# Designing a minibinder against Micrococcales signal peptidase I

A tryptophan flanked by two leucines marks this site on signal peptidase I from Micrococcales, an enzyme that cleaves signal peptides from exported proteins. Around it lie hydrophobic strands bordered by arginines. The designs were 83-residue minibinders. All structures were computed, and every change in binding was a model's prediction about the interface, not a measurement.

Target sequence: MTVGDEATVLWLTRVEGRSMEPTLHPGLLVPTRALGPRAALRRGDVVVAEPRGLGRRVVKRVVGLPGERLTFDGGRVAVDGAALDEPYATASTYRGELLVPAGAFVLLGDNRDASEDARSWPSPFVARAEIVGRLLGRRRRRAAPPSDVSAVGGAARPR

Starting binder: MYTYKVEVYKRGEKEPIYTSTISAEDPEEAFEKLVFEAQDLFPKYVDDALPDGSKAREDGLIIKLIAPNGELKLIVVIRRISQ

At the start, the binder's first helix laid Phe31, Val35 and Phe36 across the target's strands, while its second helix and the following loop reached target Leu29, Trp11 and Arg14. Each variant was built on, and compared with, the working design, meaning the best one so far. All substitutions were in the binder.

## E29Y/A56V

The binder's Glu29, in the first helix, had no steady target contact, and Ala56, in the third strand, only grazed target Glu6 and Thr8. With tyrosine and valine in their places, predicted binding was essentially unchanged, and neither was kept. Tyr29 still made no lasting contact. Val56 packed on target Thr8 while binder Ser54 stopped doing so, perhaps an even trade.

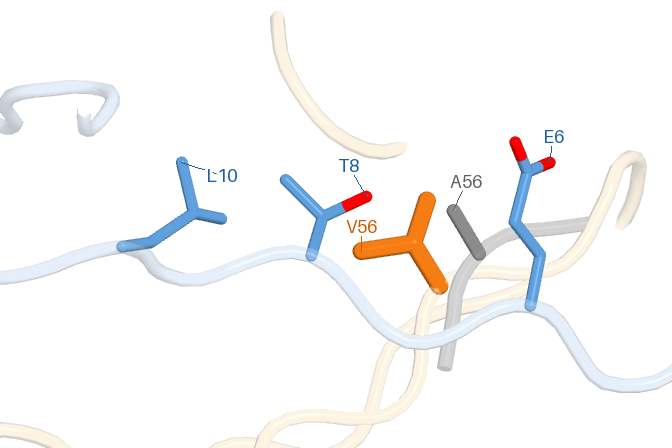
A56V beside target Glu6, Thr8 and Leu10, with the old side chain gray, the new one orange and the target's residues blue. The close-ups each come from a single predicted structure, whose polar contacts are dashed; the text counts only contacts that most of the models share.

## V35M/K55E

Val35 of the binder's first helix rested on target Leu12, Leu29 and Pro31, whereas Lys55, in the third strand, had no regular partner. The pair was predicted to impair binding and was dropped. The complex could not be modelled with confidence. A long methionine may have fitted poorly where compact valine sat, although the charge reversal could also have mattered.

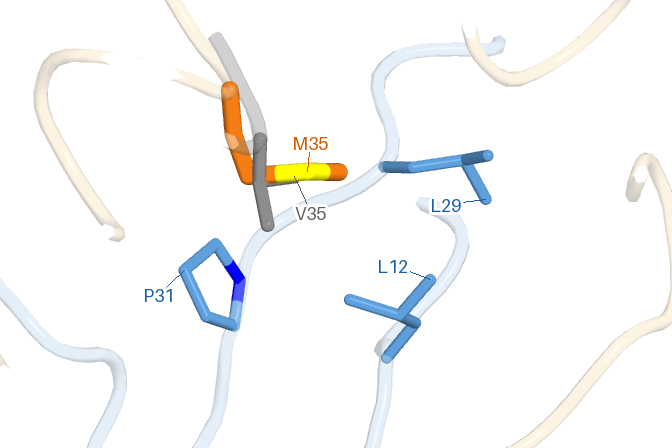
V35M with target Leu12, Leu29 and Pro31.

## A56R/R57N

In the binder's third strand, Ala56 brushed target Glu6 and Thr8, and Arg57 hydrogen-bonded to target Thr2. Moving the arginine back one position and adding asparagine made no clear difference to predicted binding, so the starting design stayed. Arg56 took over Ser54's packing on target Thr8, and Asn57 merely skimmed target Gly4. The bond to Thr2 appeared dispensable.

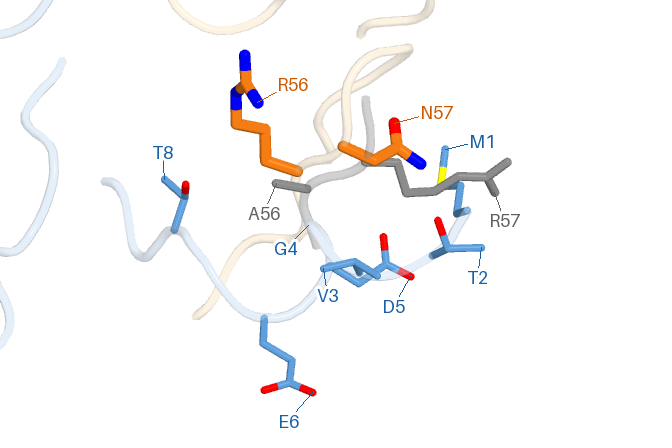
A56R/R57N beside the target's N-terminal stretch, including Thr2, Gly4, Glu6 and Thr8.

## V35G/A56Y

This variant removed the binder's Val35 side chain from target Leu12, Leu29 and Pro31, and put tyrosine in place of Ala56, near target Glu6 and Thr8. Binding was predicted to suffer, no reliable pose emerged, and the variant was set aside. Position 56 had tolerated larger residues, so suspicion fell on glycine, which offers no side-chain packing and tends to destabilize helices.

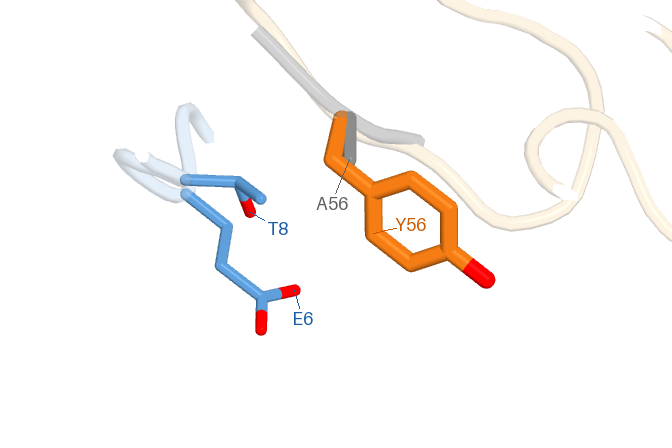
A56Y near target Glu6 and Thr8, with the variant laid onto the earlier design's pose.

## V46I/D47S

In the loop after the binder's second helix, Val46 packed on target Leu12 and Leu29, and Asp47 formed a salt bridge with target Arg14. The change to isoleucine and serine was predicted to improve binding, and it became the working design. Ile46 had no steady contact, Ser47 only grazed Arg14, and binder Ser54 lost its packing on target Thr8. These losses did not explain the gain.

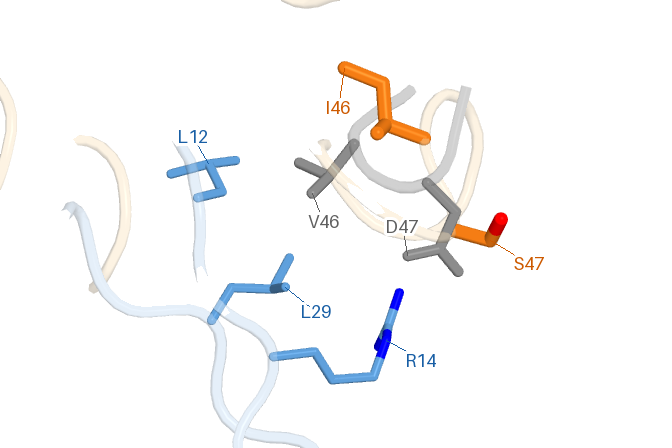
V46I/D47S with target Leu12, Arg14 and Leu29.

## S47I/S54V

Two serines in the binder's loop became branched hydrophobic residues: Ser47, lightly touching target Arg14, and Ser54, hydrogen-bonded to the backbone of target Thr8. The model predicted impaired binding, and both serines stayed. The binder shifted, leaving Ile47 in faint contact with target Leu10, Trp11 and Leu12, and Val54 with Thr8 and Leu10. The added bulk may have displaced the loop without finding a snug fit.

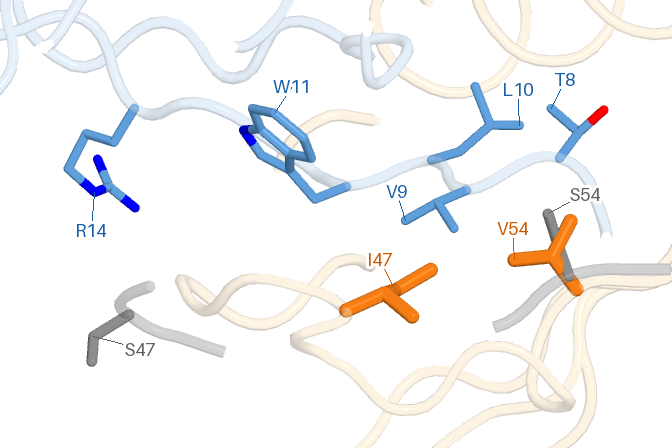
S47I/S54V along target Thr8, Val9, Leu10, Trp11 and Arg14.

## E25D/S54F

The binder's Glu25, in the loop before the first helix, lacked a steady partner, while Ser54 bonded to the target's Thr8 backbone. Aspartate and phenylalanine here were predicted to impair binding and were not retained. In a shifted pose, Asp25 formed a salt bridge with target Arg138 and binder Leu50 met target Trp11. However, Phe54 hardly reached Thr8, and binder Ile63 left target Leu10. Position 54 again seemed ill suited to a larger hydrophobic residue.

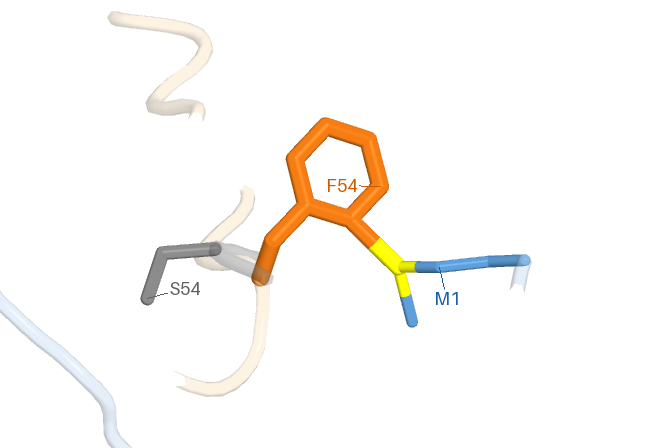
S54F near target Met1, with the old binder laid onto the new pose.

## E32Y/F42I

Glu32, in the binder's first helix, lay against target Gly137 and hydrogen-bonded to its backbone, and Phe42, in the second helix, packed on target Leu12. Predicted binding fell with tyrosine and isoleucine, so the pair was discarded. Tyr32 covered target Pro31, Leu136 and Gly137, Ile42 moved to target Leu29, and binder Ile63 lost target Leu10 as the pose changed. The new packing perhaps failed to make up for the loosened hold on Leu10 and Leu12.

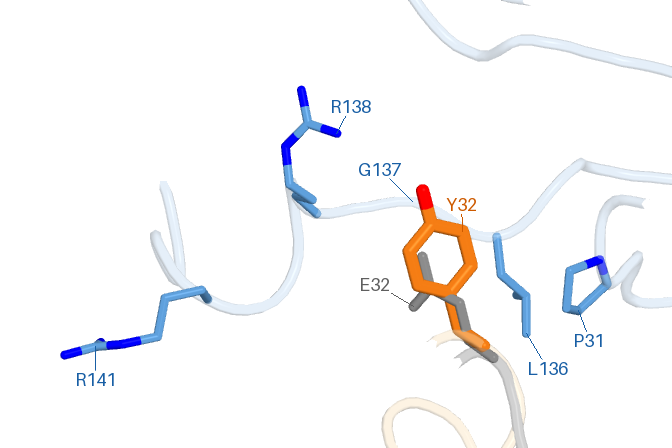
E32Y with target Pro31, Leu136, Gly137, Arg138 and Arg141.

## D26M/P51Y

Both substitutions fell in binder loops, where Asp26 formed a salt bridge with target Arg138 and Pro51 packed on target Val9 and Trp11. Together they were predicted to impair binding severely and were rejected. The model found no convincing pose. Methionine cannot pair with arginine's charge, and tyrosine lacks proline's backbone constraint, so either could have been responsible.

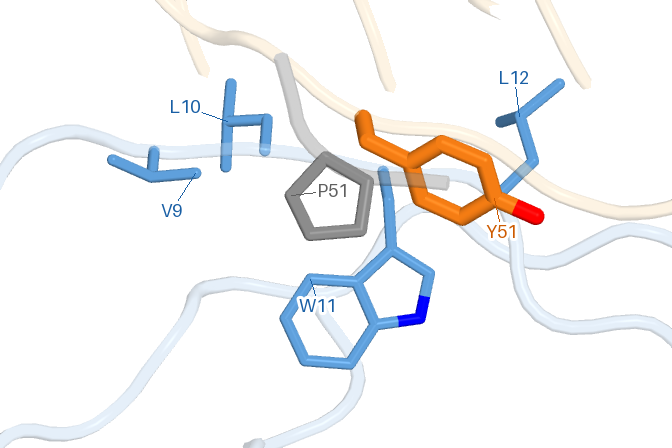
P51Y beside target Val9, Leu10, Trp11 and Leu12, with the variant laid onto the earlier design's pose.

## F31L/F42Y

The binder's Phe31 covered target Leu10, Leu12 and Pro31, and Phe42 also leaned on Leu12. Exchanging them for leucine and tyrosine brought a large predicted loss of binding, and both phenylalanines remained. No dependable placement was found. Leucine may have left the hydrophobic patch underfilled, or tyrosine may have pushed a hydroxyl into nonpolar surroundings.

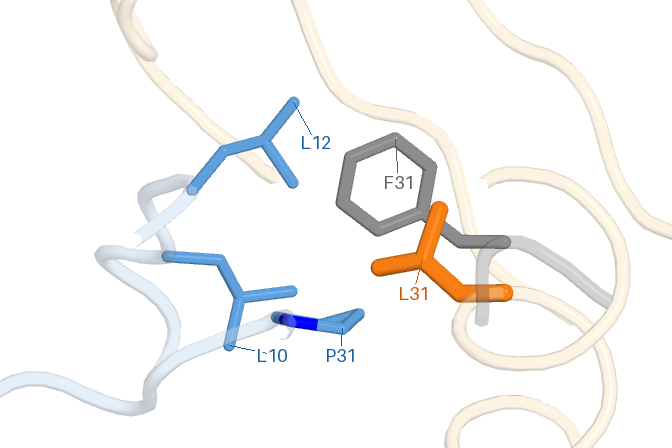
F31L against target Leu10, Leu12 and Pro31.

## S47D/A49T

Ser47 and Ala49 of the binder's loop made only glancing contact with target Arg14 and Trp11, respectively. Restoring aspartate and introducing threonine left predicted binding about level, and the working design stood. In a shifted pose, Asp47 made a salt bridge and a backbone hydrogen bond with Arg14, Thr49 bonded to the backbone of target Leu12, and binder Asp48 paired with target Arg57. The cost of taking polar groups out of water may have offset these bonds.

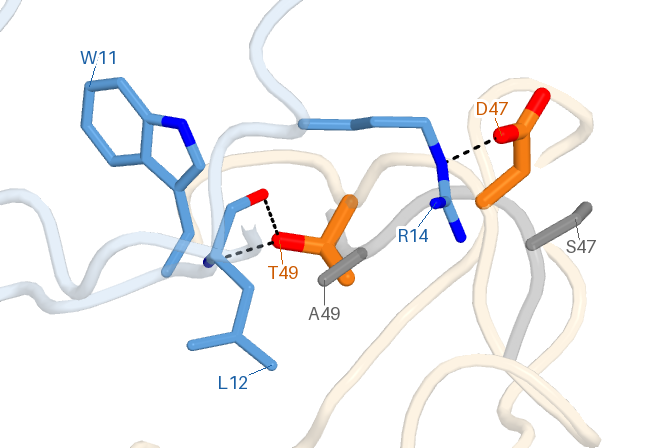
S47D/A49T with target Trp11, Leu12 and Arg14.

## E28M/E32D

In the binder's first helix, Glu28 formed a salt bridge with target Arg33, and Glu32 packed and hydrogen-bonded at target Gly137. Methionine and aspartate were predicted to leave binding much as it was, and were not carried forward. Met28 packed on target Thr8, Leu10, Arg33 and Leu136, and Asp32 on Leu136. Binder Leu50 gained target Trp11, while Ser54 lost its bond to target Thr8. Packing apparently compensated for the missing polar contacts.

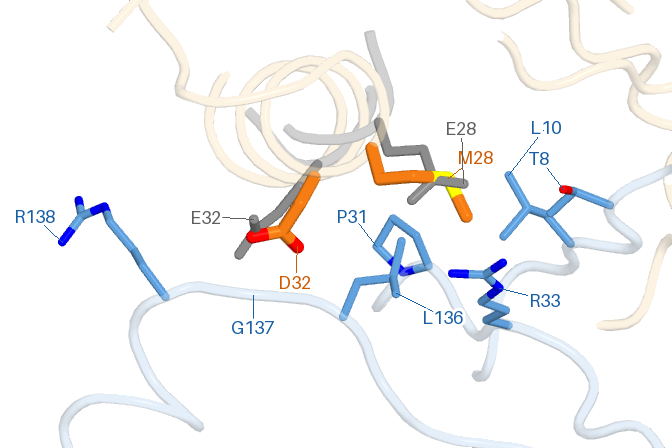
E28M/E32D among target Thr8, Leu10, Arg33, Leu136 and Gly137.

## D26G/L65V

The binder's Asp26 paired with target Arg138, and Leu65, in the fourth strand, packed on target Leu12. Shortening them to glycine and valine was predicted to impair binding sharply, so both were left as before. The pose became uncertain. A second large loss involving Asp26 suggested that its salt bridge mattered, but valine may also have fallen short of Leu12.

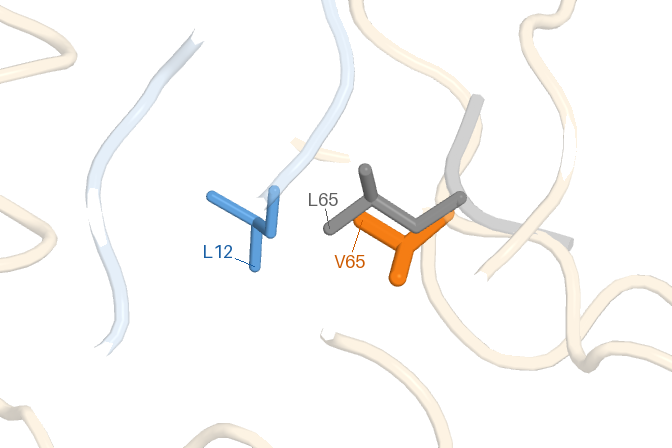
L65V near target Leu12, with the variant laid onto the earlier design's pose.

## P43K/A49S

Pro43, in the binder's second helix, by now had no steady contact, and Ala49 just brushed target Trp11. Lysine and serine were predicted to improve binding greatly, and both entered the working design. The binder repositioned, with Lys43 packing on target Leu29. Ser49 bonded to the backbone of target Leu12 through both its side chain and its own backbone.

Thr49 had also bonded to Leu12 without a predicted gain, so a hydroxyl alone seemed insufficient. The backbone pairing, lysine's aliphatic stem or the removal of proline from a helix may each have helped.

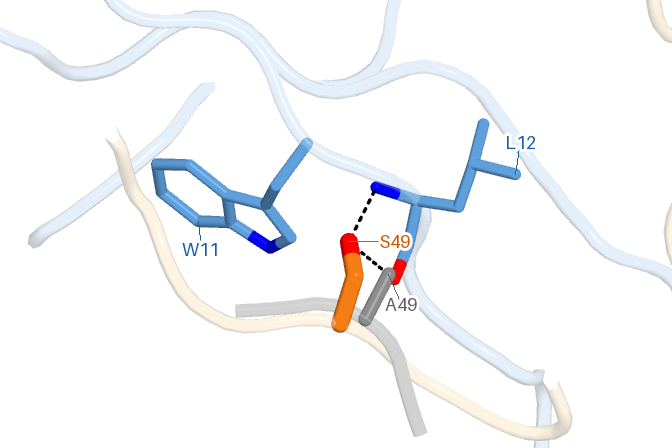
A49S beside target Trp11 and Leu12.

## Q39W/K43N

In the binder's second helix, Gln39 packed on target Leu28 and Leu29 and hydrogen-bonded to the Leu29 backbone, while Lys43 also rested on Leu29. A steep drop in predicted binding followed the switch to tryptophan and asparagine, which was not adopted. Trp39 kept the packing and reached target Pro158, but lost the hydrogen bond. Asn43 and the backbone of binder Ile46 bonded to target Arg14, and binder Glu32 left target Leu136. Giving up both the backbone bond and the lysine's packing at Leu29 probably outweighed the additions.

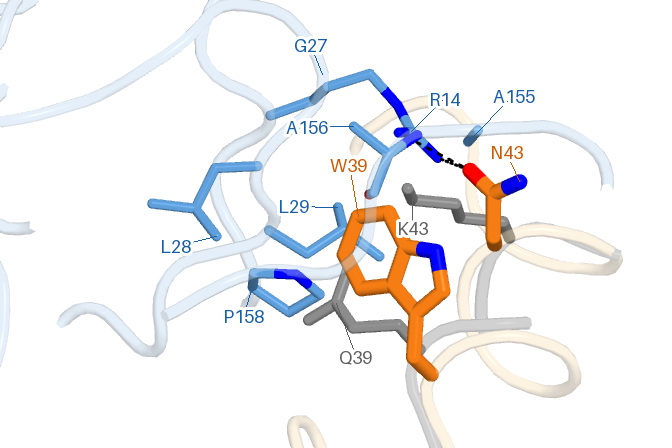
Q39W/K43N with target Arg14, Leu28, Leu29 and Pro158, with the old binder laid onto the new pose.

## D48E/G53P

Within the binder's loop, Asp48 formed a salt bridge with target Arg57, and Gly53 lightly touched target Thr8 and Val9. Glutamate and proline were predicted to improve binding and were kept. Each retained its predecessor's contacts. Binder Asp52 gained backbone pairing with target Leu10, and Lys43 bonded to the backbone of target Gly27. Binder Glu32 lost its bond to target Gly137, and Phe42 left target Leu12. Proline may have stiffened the loop in a shape suited to the strand, or glutamate's reach may have let it settle.

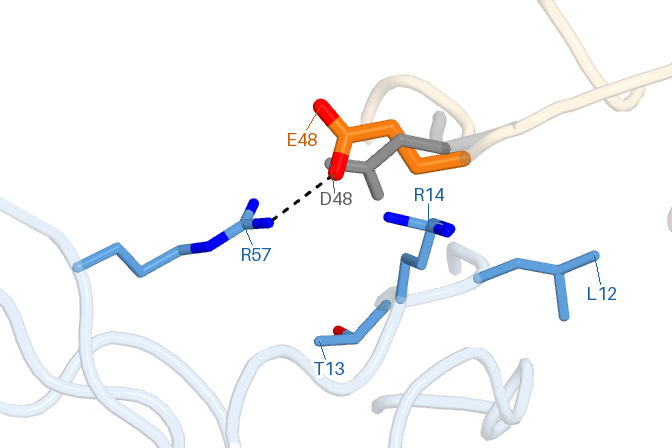
D48E with target Leu12, Thr13, Arg14 and Arg57.

## The final design

The best design carried P43K/V46I/D47S/D48E/A49S/G53P. It had a confidently modelled interface and was predicted to bind far better than the starting design.

Final binder: MYTYKVEVYKRGEKEPIYTSTISAEDPEEAFEKLVFEAQDLFKKYISESLPDPSKAREDGLIIKLIAPNGELKLIVVIRRISQ

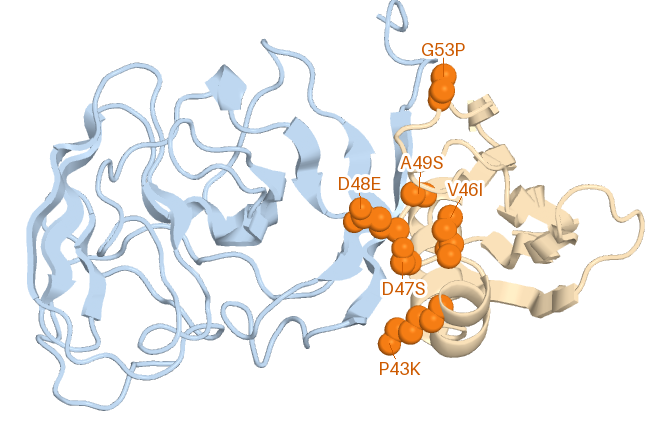
The whole final complex, with the target pale blue, the binder pale orange and side chains that differ from the start as orange spheres.

## What the target wants from a binder

The predictions favored close hydrophobic cover over target Leu10, Leu12, Leu29 and Pro31, supplied by binder Phe31, Val35, Ile63 and Leu65, with Phe36 on target Leu28 and Val30. They also favored a loop running along the target's strand, with binder Ser49, Asp52 and Ser54 pairing backbone to backbone with target Leu12, Leu10 and Thr8. Binder Pro51 rested on target Trp11, and Pro53 may have steadied the loop.

Near target Gly27 and Leu29, the preferred side chains were long with polar tips, like binder Gln39 and Lys43, which both packed and bonded to backbone. At the rim, binder Asp26, Glu28 and Glu48 met target Arg138, Arg33 and Arg57. Asp26 looked the most worth keeping, whereas Glu28 seemed replaceable and a salt bridge to target Arg14 unnecessary.

The predictions argued against resizing binder Phe31, Val35 or Leu65, replacing Phe42 or Pro51, removing the charge at 26, or putting larger hydrophobic residues at 32, 39, 47 or 54. Because substitutions always came in pairs, each of these single-position lessons remained an inference.